Editing a minibinder against a dinitrogenase iron-molybdenum cofactor biosynthesis protein

The target is a dinitrogenase iron-molybdenum cofactor biosynthesis domain-containing protein from Pseudomonadota.

Target sequence: MKIAVASQNRKEITGHTGMCRKFWIYSIENDAIARKDMLSLTKDQSFHETSPLEPSPLDDVQVLIAGGMGTGLARRLQQKNIQALITKEMGPDQAVEDFLSGKLKTEALEPHEHGNEHHHRD

Starting binder sequence: NLRNFLRLFEFQIDTFFFQLRRMIRRFRAQGGRGSRREFRRELREFMERQAEEFRQQFMLFLQ

Co-folded model of the target and the binder:
């Protein structure tokens, strides 16, 4: 199992996943973290700059943890069999340990500005 | 899209049992008796989070 954590500054979990280019990749073996690697996307490989149909270096992870994500990106990840989790936890290592232990508190997906907020009042 | 949803659902079920097993082992390692109330609270919160995550994933599938 591989878990990606969005971390643009390589220290803390990033709150805006679409523009993020740095991801810690945790390889889980025997129910524990076996390896931690840094994945660096090019500018053209970010979620903001790519379409859902394009292959991504992130396509082989099962879980992606971030500080914030809109419903559009979350749906895109689901279509690639990637579970998206949003957390207020700031530490990548701590978030992965909390996930493995069933203690990771998660937050709702961010509303997207796609016209879905328009309510009919008539 | 149904195939992908079912694969992710199966992964979440496997993960749920793995996490639950770890929680039970941790409770037993702490002597069990002195932390029963805290374990019940943690378990309830865990179950609530899992239900919400599954519901959210299902709602995304319906879109």
């Amino acid at each position: 199992m591989k878990i990606a954590v969005a971390s643009q500054n390589r220290k803390e979990i990033t709150g805006h996943t679409g523009m993020c280019r740095k991801f810690w990749i945790y390889s889980i073996e025997n129910d524990a973290i076996a390896r931690k690697d840094m994945l660096s996307l090019t500018k053209d490989q970010s979620f903001h700059e790519t379409s859902p149909l394009e292959p991504s270096p992130l396509d082989d992870v099962q879980v992606l943890i971030a500080g914030g994500m809109g419903t559009g990106l979350a749906r895109r990840l689901q279509q690639k069999n990637i579970q998206a989790l949003i957390t207020k936890e700031m530490g990548p290592d701590q978030a992965v340990e909390d996930f493995l232990s069933g203690k990771l508190k998660t937050e709702a997906l961010e509303p997207h500005e796609h016209g879905n907020e328009h309510h009919h009042r008539d | 899209n149904l195939r992908n949803f079912l694969r992710l659902f199966e992964f979440q079920i496997d993960t749920f049992f793995f996490q639950l097993r770890r929680m039970i082992r941790r409770f037993r390692a702490q002597g069990g008796r002195g932390s029963r109330r805290e374990f019940r609270r943690e378990l309830r919160e865990f179950m609530e989070r899992q239900a919400e995550e599954f519901r959210q994933q299902f709602m995304l599938f319906l879109q």

Every structure here is modelled and every verdict on binding is a prediction drawn from those models, with nothing measured.

With the starting binder as the current lead, what consequence do F to L at position 11 and Q to M at position 12 have for binding? Essentially none is predicted, so neither edit is kept. On the binder's first helix, F11 rests against target M1, Q62 and V63, while the smaller leucine reaches only Q62. Methionine meets target Q83 just as glutamine does, and binder R22 gains a hydrogen bond to target S101.

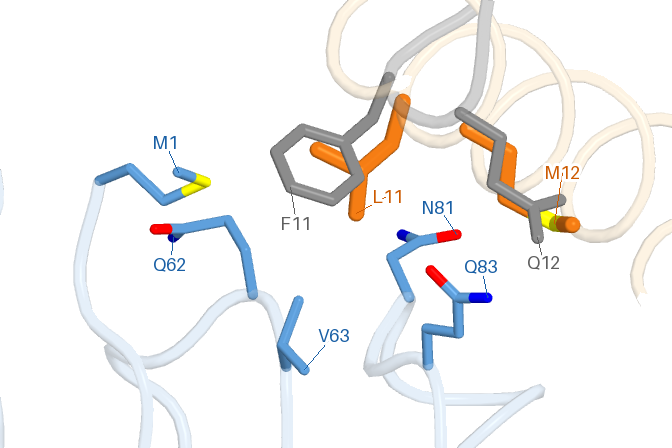
F to L at position 11 and Q to M at position 12, with old side chains gray, new ones orange, and target M1, Q62, V63, N81 and Q83 blue. Each close-up shows one of several predicted models, with close polar atoms joined by dashes; the text follows the consensus of the predictions, so the two can differ.

Is binding increased, decreased or unchanged by L to Q at position 8? Decreased, in the prediction, and the current lead stands. Binder L8, on the first helix, nestles among target Q78, N81, I82 and Q83. With glutamine, the binder cannot be placed reliably. A polar amide may be poorly compensated for shedding water at this spot.

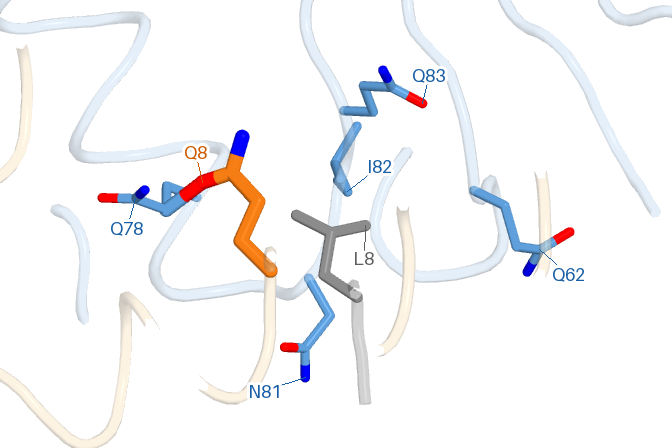
L to Q at position 8, with target Q78, N81, I82 and Q83.

Is the design with E to D at position 42 an improvement over the current lead? No, its predicted binding is on par, and glutamate stays. Binder E42, on the second helix, only grazes target K103, whereas aspartate forms a salt bridge with it. Charge pairs at an interface's edge compete with water, which may explain the lack of benefit.

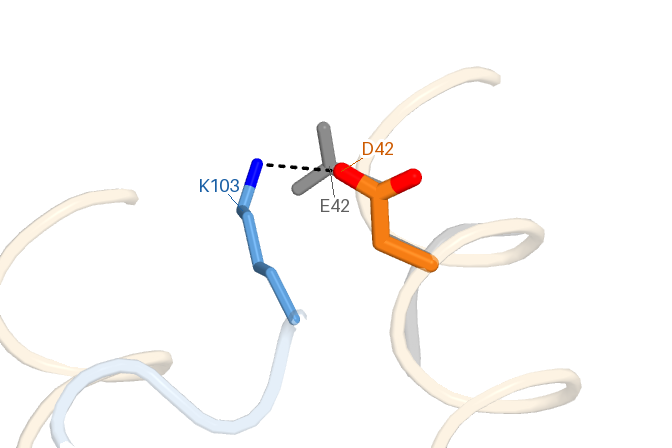
E to D at position 42, with target K103.

What is your verdict on R to M at position 22 with L to Q at position 60: a help, a hindrance or neither? A large hindrance to predicted binding, so both are dropped. Binder R22 hydrogen-bonds to the backbone of target D31 and leans on L100, while binder L60 lies against target T71, A74 and L109. The edits remove a hydrogen-bond donor from one helix and a hydrophobic contact from the other, and no trustworthy pose emerges. Either or both could be responsible.

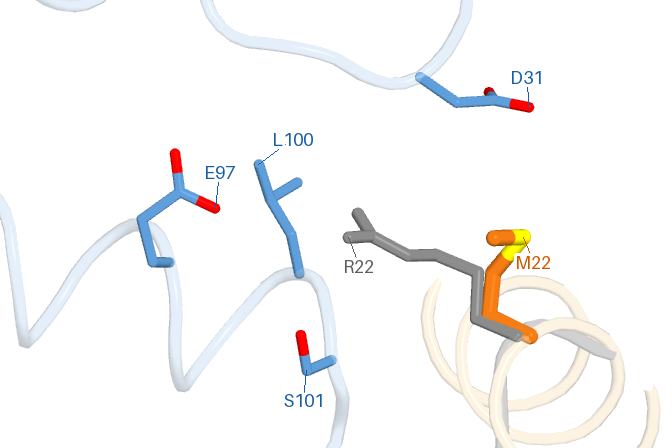
R to M at position 22, laid onto the earlier design's pose, with target D31, E97, L100 and S101.

How, do R to G at position 7 and F to L at position 18 change binding? They erode it in the model and are discarded. Glycine gives up arginine's contact with target N81 and generally destabilizes helices, while leucine keeps phenylalanine's partners, target D31 and L100. Binder R21 and R22 gain interactions nearby, but binder L8 and Q12 leave target Q83, and binder L60 leaves target L109. We cannot assign the loss to either edit alone.

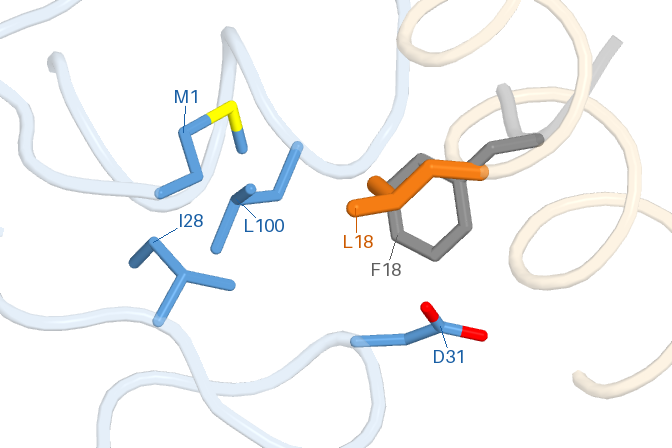
F to L at position 18, with target M1, I28, D31 and L100.

Is binding diminished by N to S at position 4? No, it is predicted to be enhanced, and this design becomes the current lead. Near the start of the first helix, serine preserves asparagine's hydrogen bond to the backbone of target Q79 and also settles against that residue. The shorter polar side chain plausibly allows a closer fit.

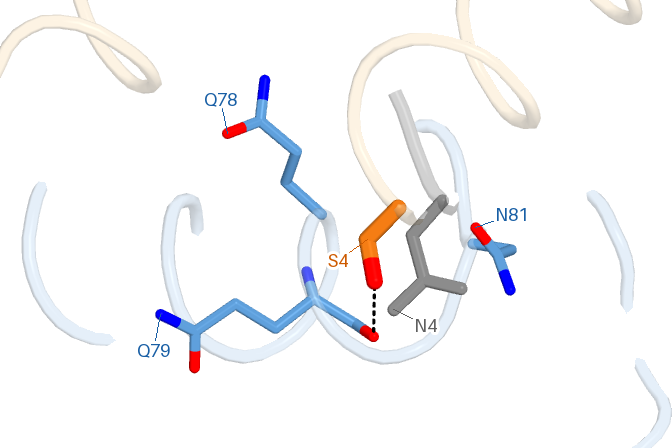
N to S at position 4, with target Q78, Q79 and N81.

What does R to Y at position 49 do to binding? Predicted binding becomes weaker, so arginine remains. From the second helix, R49 hydrogen-bonds to the backbone of target G102 and L104 and lies along K103. Tyrosine merely rests on target K105. Arginine's flexible reach and hydrogen-bond donors probably suit this loop's carbonyls better than a stiff ring does.

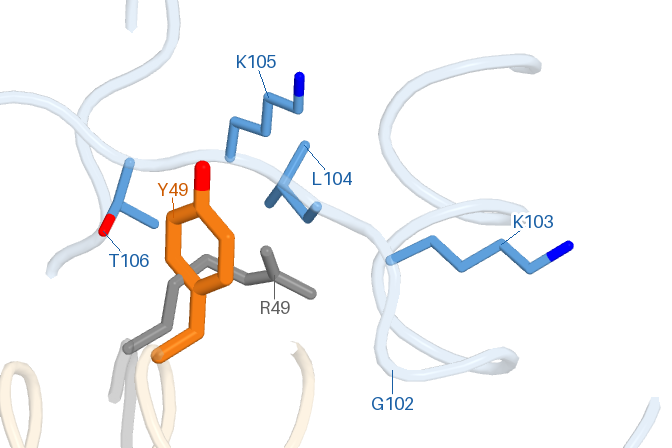
R to Y at position 49, with target G102, K103, L104 and K105.

How would you classify binding after E to W at position 42: increased, decreased or unchanged? Decreased, by prediction, and the edit is set aside. Where glutamate hardly reaches target K103, tryptophan presses against it and hydrogen-bonds to the backbone of target S101, which binder R22 and M23 now also contact. Yet binder R49 loses its bond to target L104, and binder Q56 loses target L109. The bulky ring may buy local contacts at the expense of others along the helix.

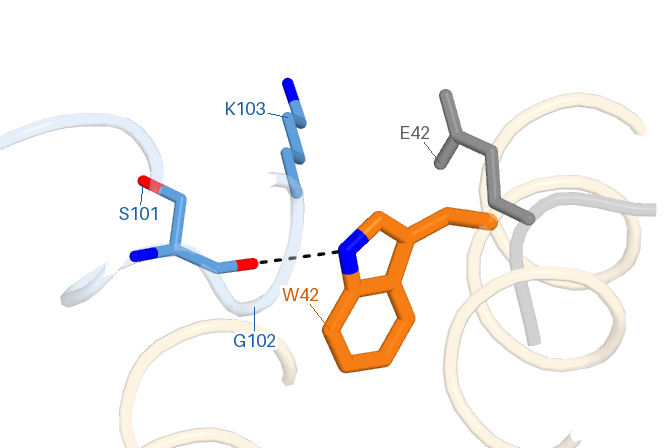
E to W at position 42, with target S101, G102 and K103.

Does L to V at position 8 improve on the current lead? Yes, it is a predicted improvement, and V8 joins S4 in the current lead. Valine keeps leucine's contacts with target Q78, N81 and Q83 but no longer touches I82, so the contacts alone do not explain the gain. Recalling glutamine here, we can infer a preference for a compact nonpolar side chain.

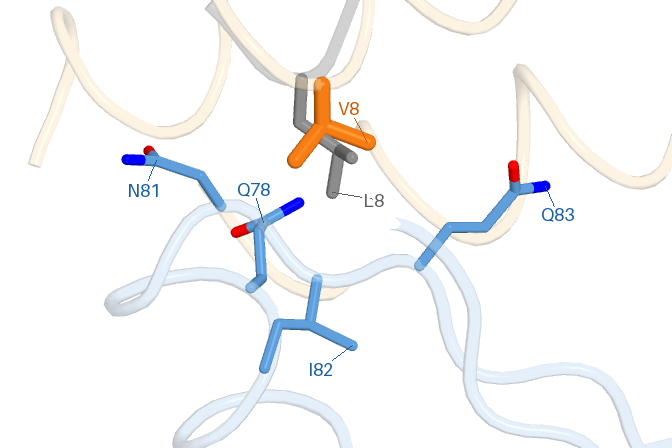
L to V at position 8, with target Q78, N81, I82 and Q83.

Would you call Q to L at position 57 a help, a hindrance or neither? A hindrance to modelled binding, and glutamine stays. Binder Q57, on the second helix, hydrogen-bonds with target Q78 through both backbone and side chain. Leucine offers only nonpolar contact there, and binder R25 also loses its salt bridge to target D31. The missing polar interactions are a likely cause.

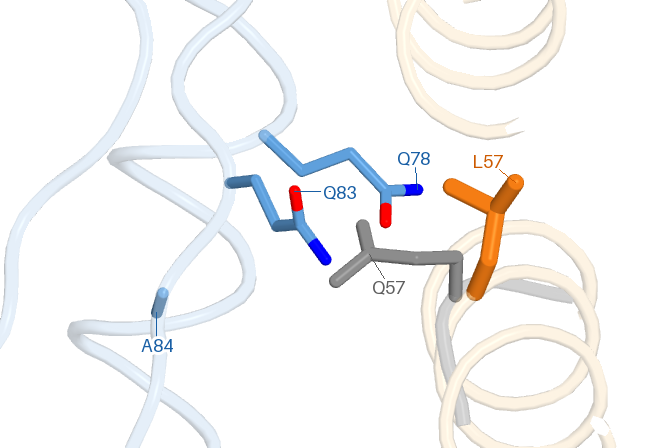
Q to L at position 57, with target Q78, Q83 and A84.

Briefly, how do R to P at position 36 and E to Q at position 53 change binding? They leave predicted binding about as it is, and neither is carried forward. Position 36 makes no lasting contact with the target in either form. Farther along the second helix, glutamine retains glutamate's contact with target L85 and its hydrogen bond to target T106, suggesting that the charge is dispensable in this design.

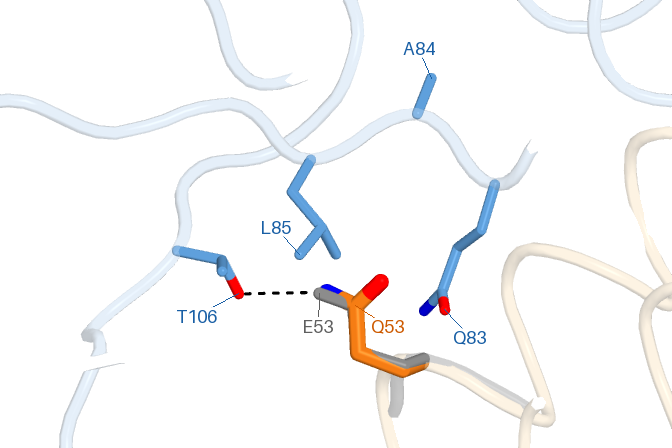
E to Q at position 53, with target Q83, A84, L85 and T106.

Does E to L at position 53 diminish binding? No, computed binding is undiminished, though no better, so glutamate is retained. Leucine still sits against target L85 and T106 but cannot make the hydrogen bond to T106. A new bond from binder Q56 to the backbone of target A84 may compensate.

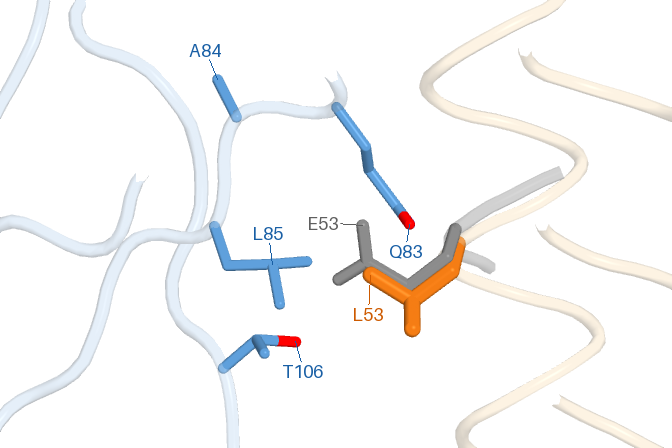
E to L at position 53, with target Q83, A84, L85 and T106.

What follows for binding from S to N at position 4 with F to M at position 18? No real change is predicted, and the current lead holds. Asparagine matches serine's contacts with target Q79 and N81, and methionine matches phenylalanine's with target D31 and L100. Binder R25 loses its salt bridge to target D31, and binder R49 slips off target K103. Since serine earlier beat asparagine, methionine might be offsetting a cost, but it is not tested alone.

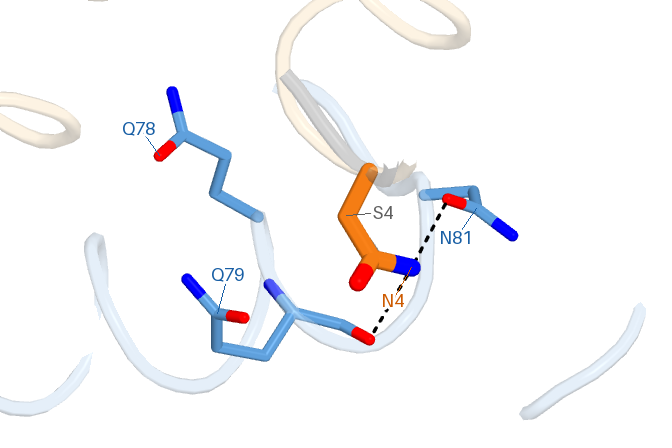
S to N at position 4, with target Q78, Q79 and N81.

With F to M at position 18 and F to L at position 46, is binding increased, decreased or unchanged? Increased, according to the prediction, and both edits enter the current lead. Methionine keeps target D31 and L100 and also reaches target M1, while leucine, on the second helix, takes over the contact with target G102. Binder R22 gains hydrogen bonds to target S101 and the L100 backbone, although binder E53 leaves target T106 and binder L60 leaves target T71. Replacing the rigid rings may let this region settle better, but the credit belongs to the pair.

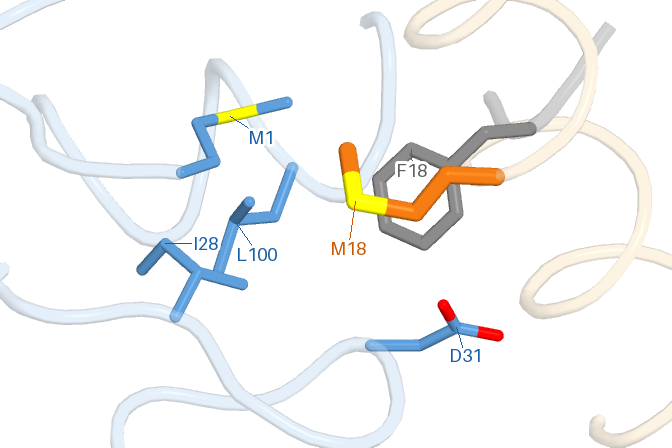
F to M at position 18, with target M1, I28, D31 and L100.

Is E to M at position 53 an improvement? No, it is a step backward in predicted binding and is not adopted. In the current lead, binder E53 now hydrogen-bonds to target Q83 while touching L85. Methionine keeps only the L85 contact, and binder Q57 also parts from target Q83. A polar partner for Q83 seems to matter in this arrangement.

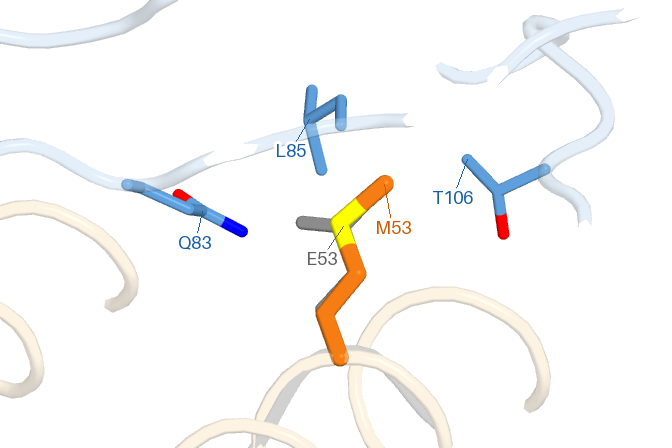
E to M at position 53, with target Q83, L85 and T106.

Made on this lead, is Q to L at position 57 a help, a hindrance or neither? A predicted hindrance again, so Q57 remains. The backbone hydrogen bond to target Q78 survives this time, but the side-chain bond and the contact with target Q83 go. Binder M18 also loses target M1, and binder R22 its bond to target S101. New contacts, including those of binder L57 and L60 with target Q78, apparently cannot replace the amide.

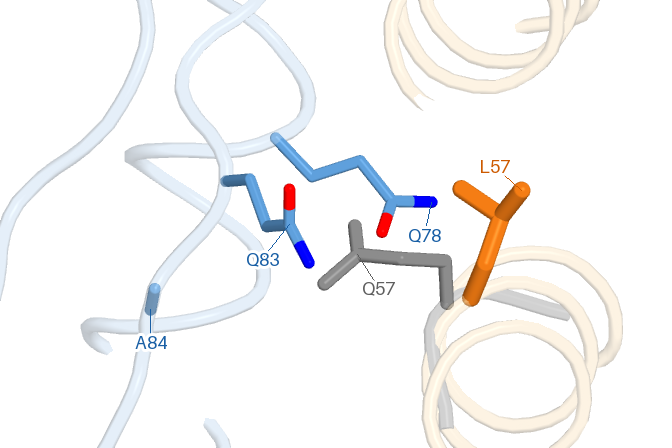
Q to L at position 57, with target Q78, Q83 and A84.

Can you say briefly how F to Y at position 61 changes binding? It leaves expected binding much as it is, and phenylalanine stays. Near the end of the second helix, either ring only brushes target Q78, so the added hydroxyl seems to have little to do. Binder V8 picks up target Q83 without evident benefit.

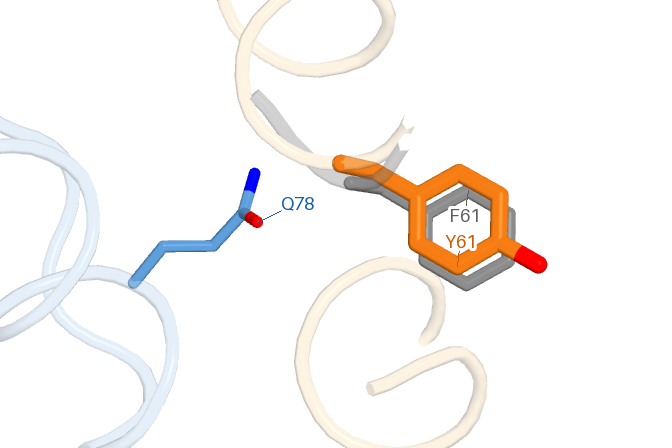
F to Y at position 61, with target Q78.

Is binding diminished when E to L at position 53 is made on the current lead? Yes, predicted binding is diminished, and the edit is dropped. Leucine touches target L85 and T106 but forfeits glutamate's hydrogen bond to target Q83. Binder Q57 also loses its bonds to target Q78 and its contact with Q83. The same edit was neutral earlier, perhaps because glutamate then had a different partner and replacing it left binder Q57 undisturbed.

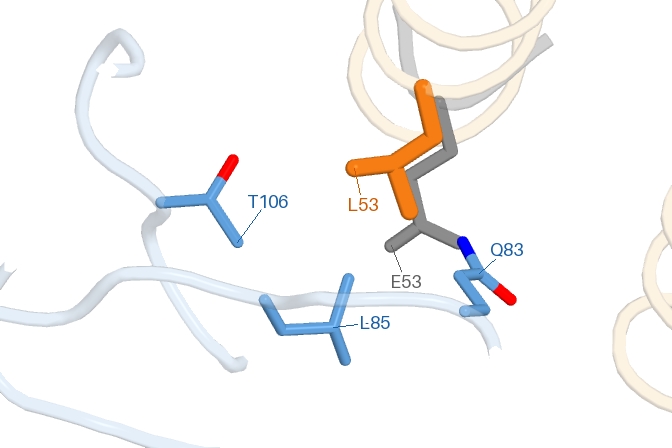
E to L at position 53, with target Q83, L85 and T106.

The best design overall carries N to S at position 4, L to V at position 8, F to M at position 18 and F to L at position 46. Its interface is modelled with confidence, and it is predicted to bind far better than the start.

Final binder sequence: NLRSFLRVFEFQIDTFFMQLRRMIRRFRAQGGRGSRREFRRELRELMERQAEEFRQQFMLFLQ

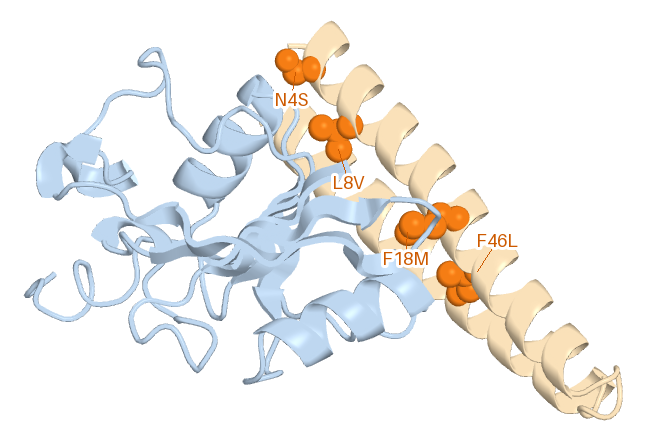
The whole final complex, with the target pale blue, the binder pale orange and side chains that differ from the start as orange spheres.

So what does this target want from a binder? Around target Q79 and N81, the predictions favor small side chains: a hydrogen-bonding serine at binder position 4 and a nonpolar valine at 8. Near target L100 and G102, they favor methionine at binder position 18 and leucine at 46, taken together, over a pair of phenylalanines.

They also favor specific polar partners: arginine at binder position 49 for the target backbone around G102, glutamine at 57 for target Q78, and glutamate at 53 for target Q83. Binder R22, which bonds to target D31, E97, L100 and S101, and binder L60, against target A74, R75 and L109, look worth preserving, though they are only tested jointly.

The predictions argue against glutamine at binder position 8, tryptophan at 42, tyrosine at 49, leucine at 57 and, once M18 and L46 are present, hydrophobic replacements at 53. An added contact need not improve predicted binding, and an edit tolerated in one design can be costly in another.